Engineer: The site on this TetR/AcrR family transcriptional regulator C-terminal domain-containing protein sets a proline-rich loop beside helices carrying both acidic and basic side chains. How does a 92-residue minibinder suit both surfaces?

The target is: MVDAAYAQAQLPTPAPPHWRSCLDLSARAQWRLYQEHPWLAATMNLTRPLLAPNGMRHIEWALAALEGLGLDAGARMHAAVSLFGFVRGCAVDLAAEQEAGHASGVTSDQWMQVQEARMAALLSDGTFPAFTTARTDPGLDLSAESLFTFGLDRHLDGLAALIAAAGDQSNFGETSSAVVNLQRDW

The starting binder is: SSAAELAAAKKEAERAARFILEFILENPNDNSPELKEIREMLYKLLDDIYDNNIDLEDLRRRMKKAMKKFIRYLRKNGIDIDEEEFDFLLRR

Predicted structure:
């Protein structure tokens, strides 16, 4: 069963004291789980994993980590659900790439050679200057791990900013409705 | 710049701390005082990193101390590696 696989995504006891450590651990535990079970992320759309015990452990973990930081319940739920949706999306892309390699019957090198020729032709007339500049950067790394790590850090940085704004509002005696309105802008 | 150097050091320390903390998670029945101390050191270090309450020298000193304790634990438990070998493992 899909939920039984989630039992393998372990969470530490005792939990880290910082919300960011808690969310980072949960996201990476699920990322590792999806790497070990490539089809699991795609299967999630066919079940209700949020209502299953082991999947619920990760939601409860994230919600508990975000308590007491000035966010209302809706914001905490959005933070948890959007983070886990990001992780699943990265994993679905990984599974799709693995499937494409099996289905095509060509080597990765052969496919990349054709891709490079098509790319050169597409870019030859300067129609895509921003893409051309980015594509030719010698430091470019678009591996699944690099993309996951980048997106996770951006997600957690955004939550850190949201939490900081909520703390400032609390320092001026503002109501939770004022905090909710700031959160809706993101 | 020194701000960029600190940011890079924070990311390296985060990666090393995560590696050690994952090891501790994968060995839940090991109740050794050494691992408990190392976990507490790393939790506190990560707190200071995330709260932006640490400078470059303190960061490097505390991370090196935790790594030395972890390597000593590994040697005591039959895994004989030195700091250079451990650093190589982190860079994979």
């Amino acid at each position: 069963m899909v939920d039984a696989a989630y039992a393998q995504a372990q969470l530490p006891t005792p939990a880290p004291p910082h919300w960011r450590s808690c969310l980072d651990l949960s996201a990476r535990a699920q990322w590792r789980l999806y790497q070990e079970h490539p089809w699991l992320a795609a299967t999630m759309n066919l079940t209700r994993p949020l209502l299953a015990p082991n999947g619920m452990r990760h939601i409860e973990w994230a919600l508990a980590a975000l308590e007491g930081l000035g966010l209302d319940a809706g914001a905490r739920m959005h933070a948890a659900v959007s983070l886990f949706g990001f992780v699943r999306g990265c994993a679905v892309d990984l599974a799709a790439e693995q499937e494409a390699g099996h289905a095509s019957g060509v080597t990765s090198d052969q496919w990349m050679q054709v891709q490079e020729a098509r790319m050169a032709a597409l870019l030859s007339d300067g129609t895509f200057p921003a893409f051309t500049t980015a594509r030719t950067d010698p430091g470019l790394d678009l591996s699944a791990e690099s993309l996951f790590t980048f997106g996770l850090d951006r997600h957690l940085d955004g939550l850190a900013a949201l939490i900081a704004a909520a703390g400032d509002q609390s320092n001026f005696g503002e109501t939770s409705s004022a905090v909710v309105n700031l959160q809706r802008d993101w | 710049s020194s701000a960029a150097e600190l940011a890079a050091a924070k990311k390296e320390a985060e990666r090393a701390a995560r590696f050690i903390l994952e090891f501790i998670l994968e060995n839940p029945n090991d109740n050794s005082p050494e691992l408990k101390e190392i976990r507490e050191m790393l939790y506190k270090l990560l707190d200071d990193i995330y709260d932006n309450n640490i400078d470059l020298e303190d960061l490097r000193r505390r991370m090196k101390k935790a790594m030395k304790k972890f390597i000593r634990y590994l040697r005591k438990n039959g895994i004989d590696i030195d700091e250079e070998e451990f650093d190589f493992l982190l860079r994979r």

Analyst: Every structure and outcome here reflects a computed view of the interface, and none is a laboratory measurement. At the start, the binder's first helix faces target Q10, P12, D24 and R28, while its second follows the target from P14 to S21.

Engineer: What about R to W at position 18?

Analyst: Binder R18, in the first helix, forms a salt bridge with target D24 and lies against the like-charged target R28. The swap is disfavored by the calculation. No reliable pose emerges, but a bulky ring may be a poor partner for those charges.

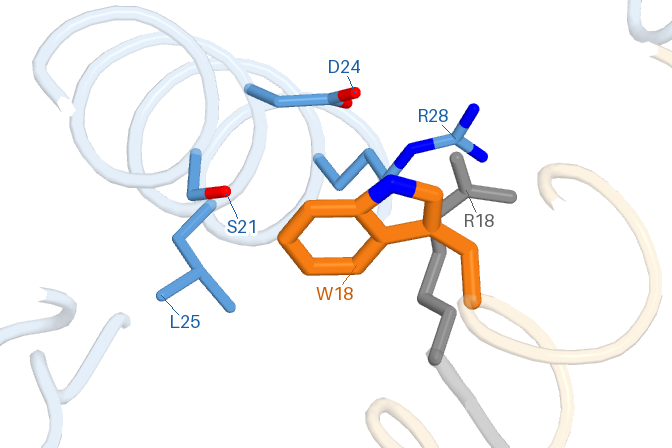
R to W at position 18, with the old side chain gray, the new one orange and target S21, D24, L25 and R28 blue. These views use one predicted model apiece and draw its polar contacts as dashes; only those that persist from model to model count as bonds in the text.

Engineer: And R to K at position 39?

Analyst: Binder R39, in the second helix, rests on target P14. Predicted affinity decreases, and the binder's placement is uncertain. Since the charge is preserved, arginine's reach or flat end may be what matters.

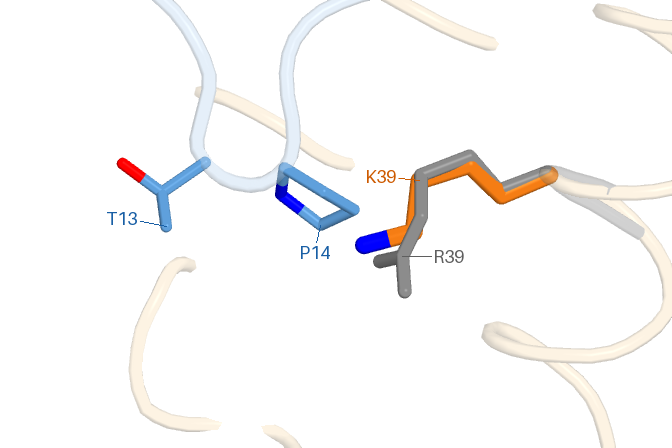
R to K at position 39, overlaid on the earlier pose near target T13 and P14.

Engineer: What does Y to L at position 50 do?

Analyst: Binder Y50, further along that helix, lies against target H18, R20 and S21. The calculation disfavors this design and cannot place it with confidence. Leucine perhaps covers that patch less well than tyrosine.

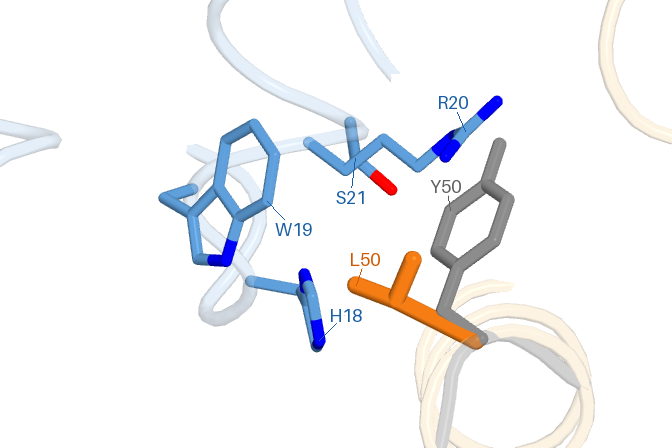
Y to L at position 50, overlaid on the earlier pose beside target H18, R20 and S21.

Engineer: How about R to Q at position 18?

Analyst: The starting arginine pairs with target D24 while crowding target R28. Predicted affinity increases greatly, and this design becomes the current lead. Binder Q18 hydrogen-bonds to both residues, and binder E22 now touches target R28. A neutral amide can donate and accept hydrogen bonds, so it probably serves both charges without repelling either.

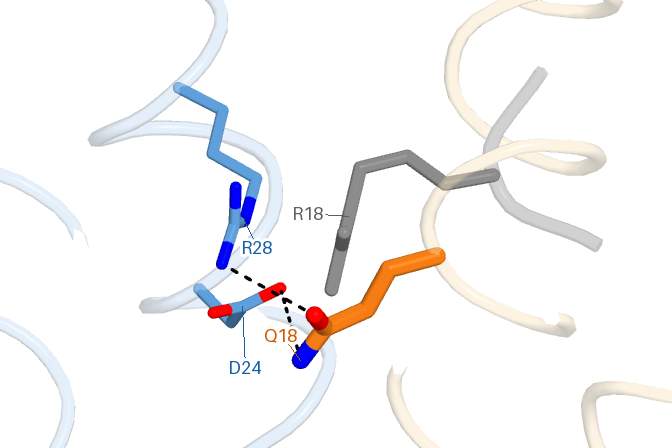
R to Q at position 18, with target D24 and R28.

Engineer: Keeping that, what follows from E to D at position 22?

Analyst: Binder E22, in the first helix, touches target R28 and forms a salt bridge with target R32. The swap is favored by the calculation and joins the current lead. D22 bridges to both arginines, and binder Q18 gains packing and a backbone hydrogen bond with target R28. The shorter acid seems to position its charge better.

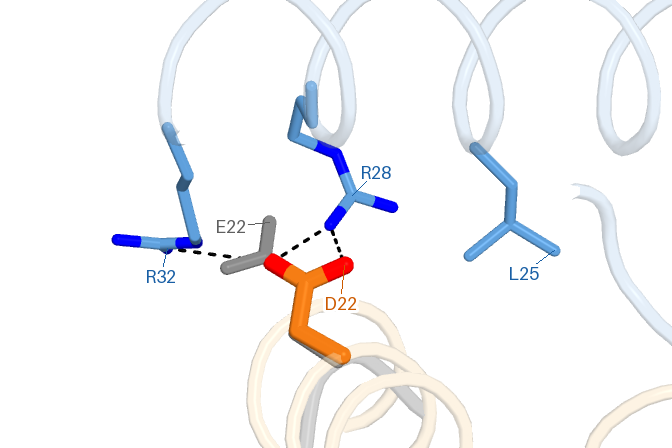
E to D at position 22, with target L25, R28 and R32.

Engineer: What of Y to R at position 50?

Analyst: The tyrosine still covers target H18, R20 and S21. Against the current lead, predicted affinity decreases sharply. There is no dependable pose, though a positive charge beside target R20 could be unwelcome.

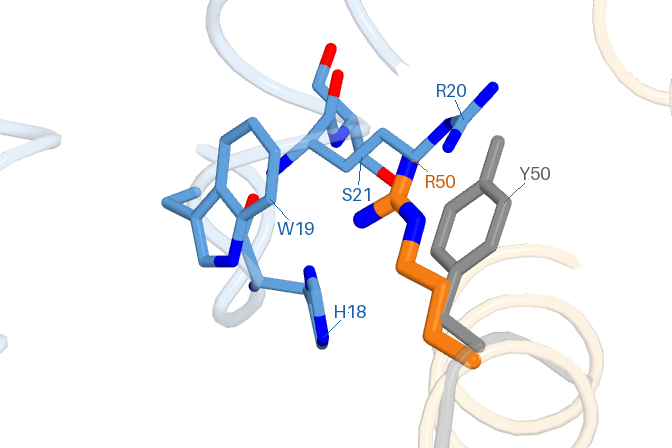
Y to R at position 50, overlaid on the earlier pose near target H18, R20 and S21.

Engineer: And E to Y at position 14?

Analyst: Binder E14, in the first helix, sits near another acid, target D153. The design is strongly disfavored by the calculation, with no settled placement. Removing a repulsion might be expected to help, so the contacts don't explain this.

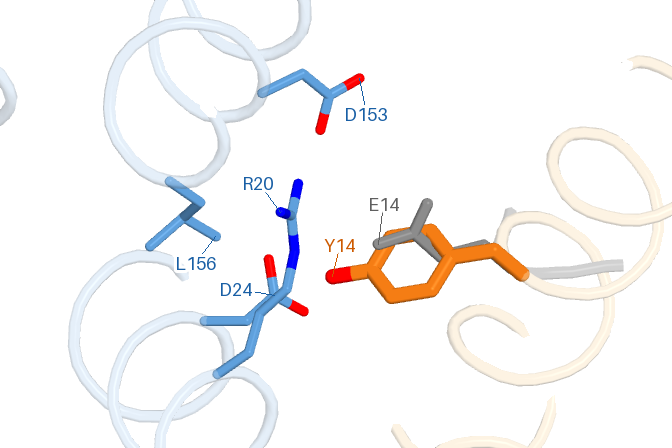
E to Y at position 14, with target R20, D24, D153 and L156.

Engineer: How does D to L at position 47 fare?

Analyst: Binder D47, in the second helix, only grazes target P17 and H18. Predicted affinity falls steeply. The binder adopts a different pose, with L47 against target L25, R28, A29 and R32. An added hydrophobic side chain may encourage a competing arrangement.

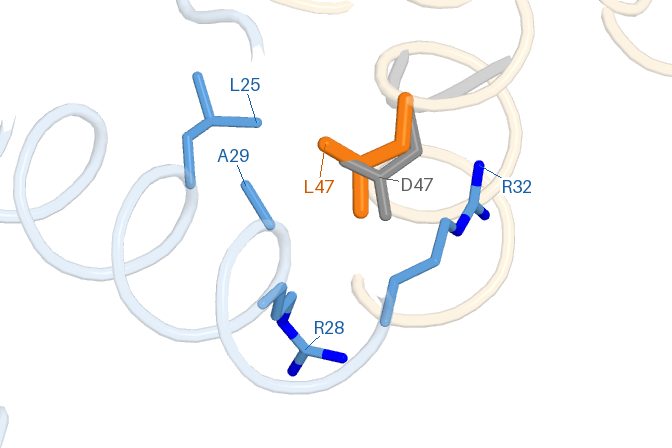
D to L at position 47, with the old binder overlaid on the new pose by target L25, R28, A29 and R32.

Engineer: What happens with Q to R at position 18, now that binder D22 is present?

Analyst: The glutamine hydrogen-bonds with target D24 and R28. Restoring arginine is disfavored by the calculation. It forms salt bridges with target D24 and D153 but again approaches target R28. Binder R15 loses its bridge to D153, and binder L25 leaves target Q10 and L11 while gaining A29. Binder Y43 also reaches target S21. The repulsion and lost contacts apparently outweigh the gains.

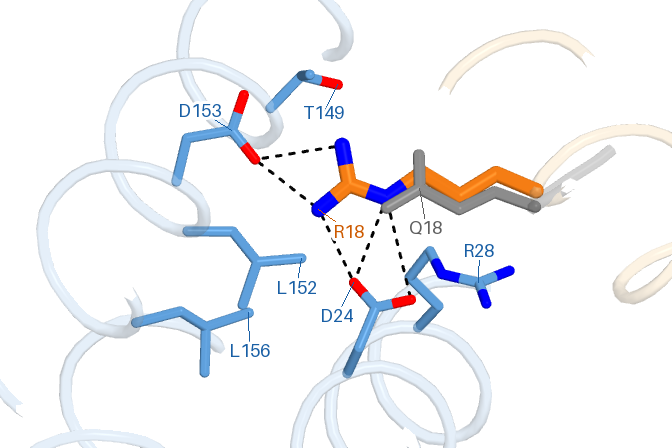
Q to R at position 18, with target residues including D24, R28 and D153.

Engineer: And P to K at position 28?

Analyst: Binder P28 sits in a loop and just brushes target Q10. There is a large decrease in predicted affinity. Lysine makes equally faint contact, and binder Q18 loses its backbone hydrogen bond with target R28. The contacts explain little here, although proline's rigidity may help shape the loop.

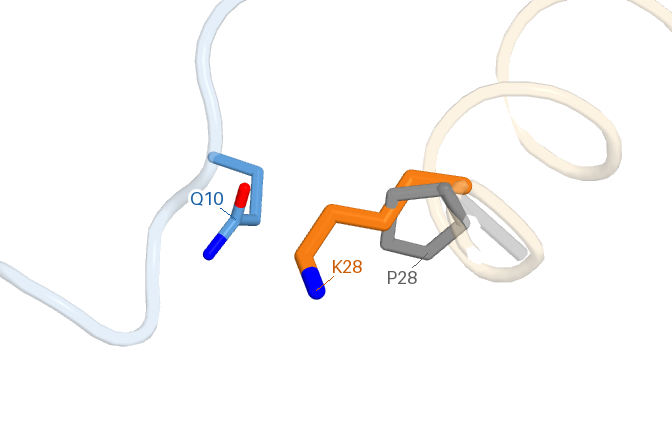
P to K at position 28, beside target Q10.

Engineer: What about Y to W at position 50?

Analyst: This replaces the ring lying on target H18, R20 and S21. The calculation heavily disfavors it and offers no trustworthy pose. Aromatic character alone seems insufficient, and tyrosine's size or hydroxyl may matter.

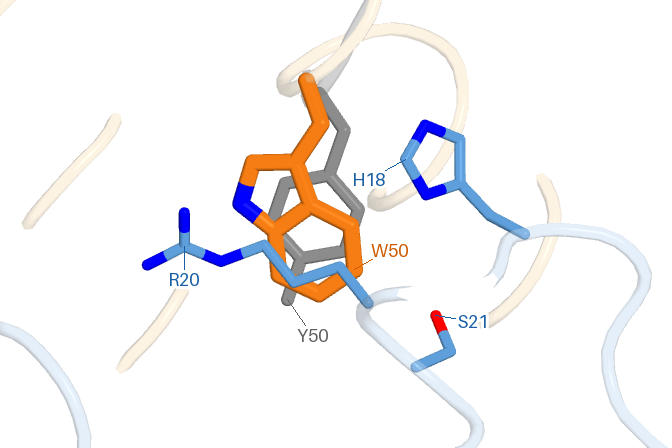
Y to W at position 50, with target H18, R20 and S21.

Engineer: How does Q to K at position 18 compare?

Analyst: Binder Q18 engages both target D24 and R28. With lysine, predicted affinity decreases markedly. K18 forms salt bridges with target D24 and D153, and binder Y43 gains target S21. However, binder R15 loses D153, and binder L25 loses target Q10 and L11. As with arginine, a positive charge here may compete with R15 for the same acid.

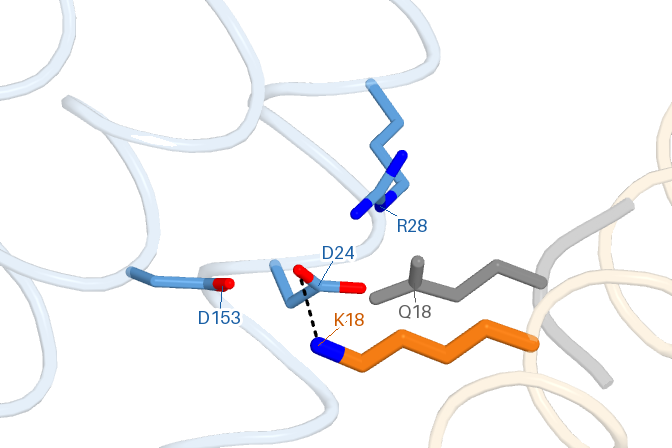
Q to K at position 18, with target D24, R28 and D153.

Engineer: What does D to F at position 47 give?

Analyst: The aspartate makes only glancing contact with target P17 and H18. Phenylalanine is strongly disfavored by the calculation, leaving the pose unresolved. It may be too large or too nonpolar for this edge of the interface.

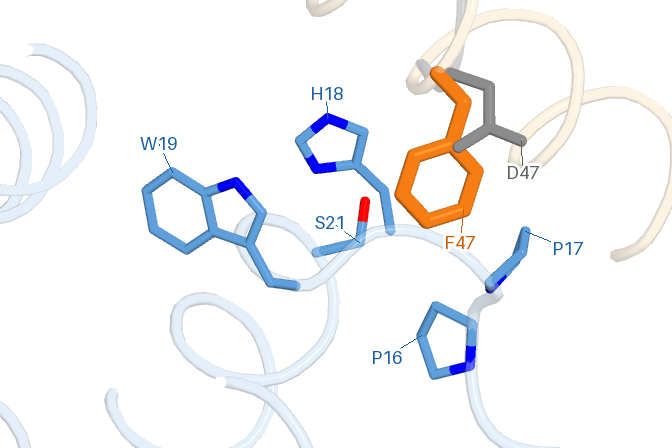
D to F at position 47, overlaid on the earlier pose near target P16, P17 and H18.

Engineer: And D to I at position 47?

Analyst: Again the swap removes an acid that hardly reaches target P17 and H18. Predicted affinity drops far below that of the current lead. No clear pose appears, and together with leucine and phenylalanine, this suggests that hydrophobic bulk suits the position poorly.

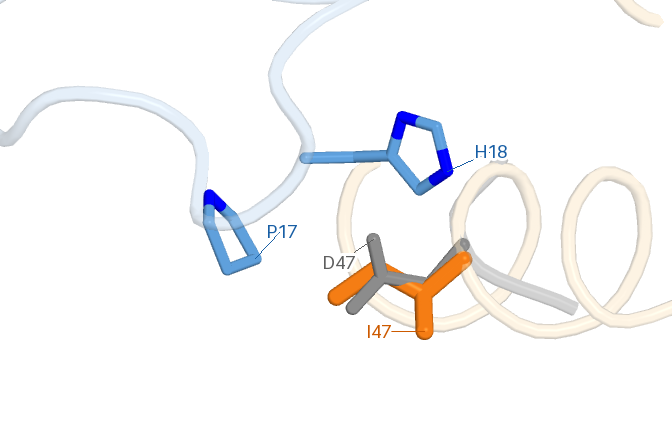
D to I at position 47, overlaid on the earlier pose beside target P17 and H18.

Engineer: What about D to S at position 47?

Analyst: Binder D47 skims target P17 and H18, as before. Predicted affinity increases, making this design the current lead. S47 settles against target H18, although binder Q18 loses its backbone hydrogen bond with target R28. A small, neutral, polar side chain plausibly fits closer to the loop.

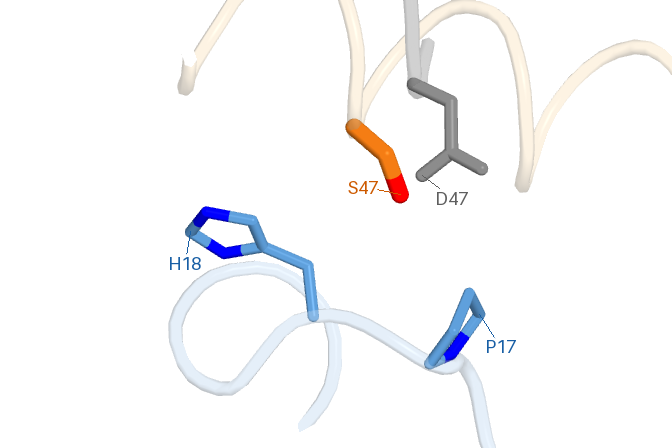
D to S at position 47, with target P17 and H18.

Engineer: Which design ranks highest overall?

Analyst: The one carrying Q18, D22 and S47. The calculation favors it far above the start and models its interface with confidence.

Its sequence is: SSAAELAAAKKEAERAAQFILDFILENPNDNSPELKEIREMLYKLLSDIYDNNIDLEDLRRRMKKAMKKFIRYLRKNGIDIDEEEFDFLLRR

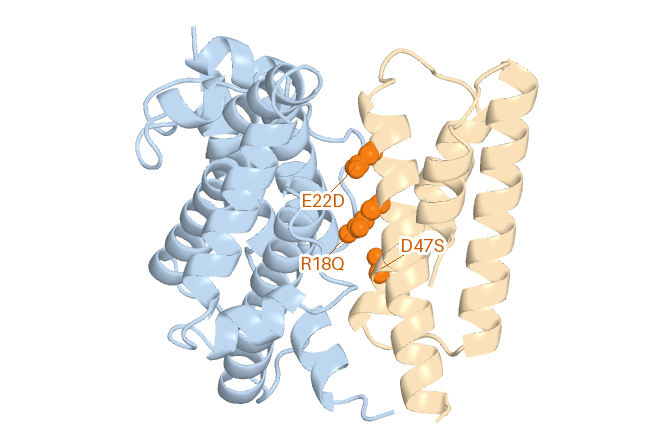
The whole final complex, with the target pale blue, the binder pale orange and side chains that differ from the start as orange spheres.

Engineer: So what does this target want from a binder?

Analyst: On the binder's first helix, the predictions favor a neutral amide at position 18, between target D24 and R28, and a short acid at 22 for target R28 and R32. In the model, binder K11 and R15 pair with target D153, binder E26 pairs with target R32, and binder L25 covers target Q10 through P12.

On the second helix, they favor arginine at 39 against target P14, serine at 47 against target H18, and tyrosine at 50 across target H18, R20 and S21. Binder Y43 lines the target's proline-rich loop and binder D51 hydrogen-bonds to H18, though no swap tests either.

The predictions argue against positive charge or tryptophan at binder position 18, hydrophobic bulk at 47, and leucine, arginine or tryptophan at 50. They also prefer binder E14 to tyrosine and P28 to lysine, even though neither residue's contacts suggest much value.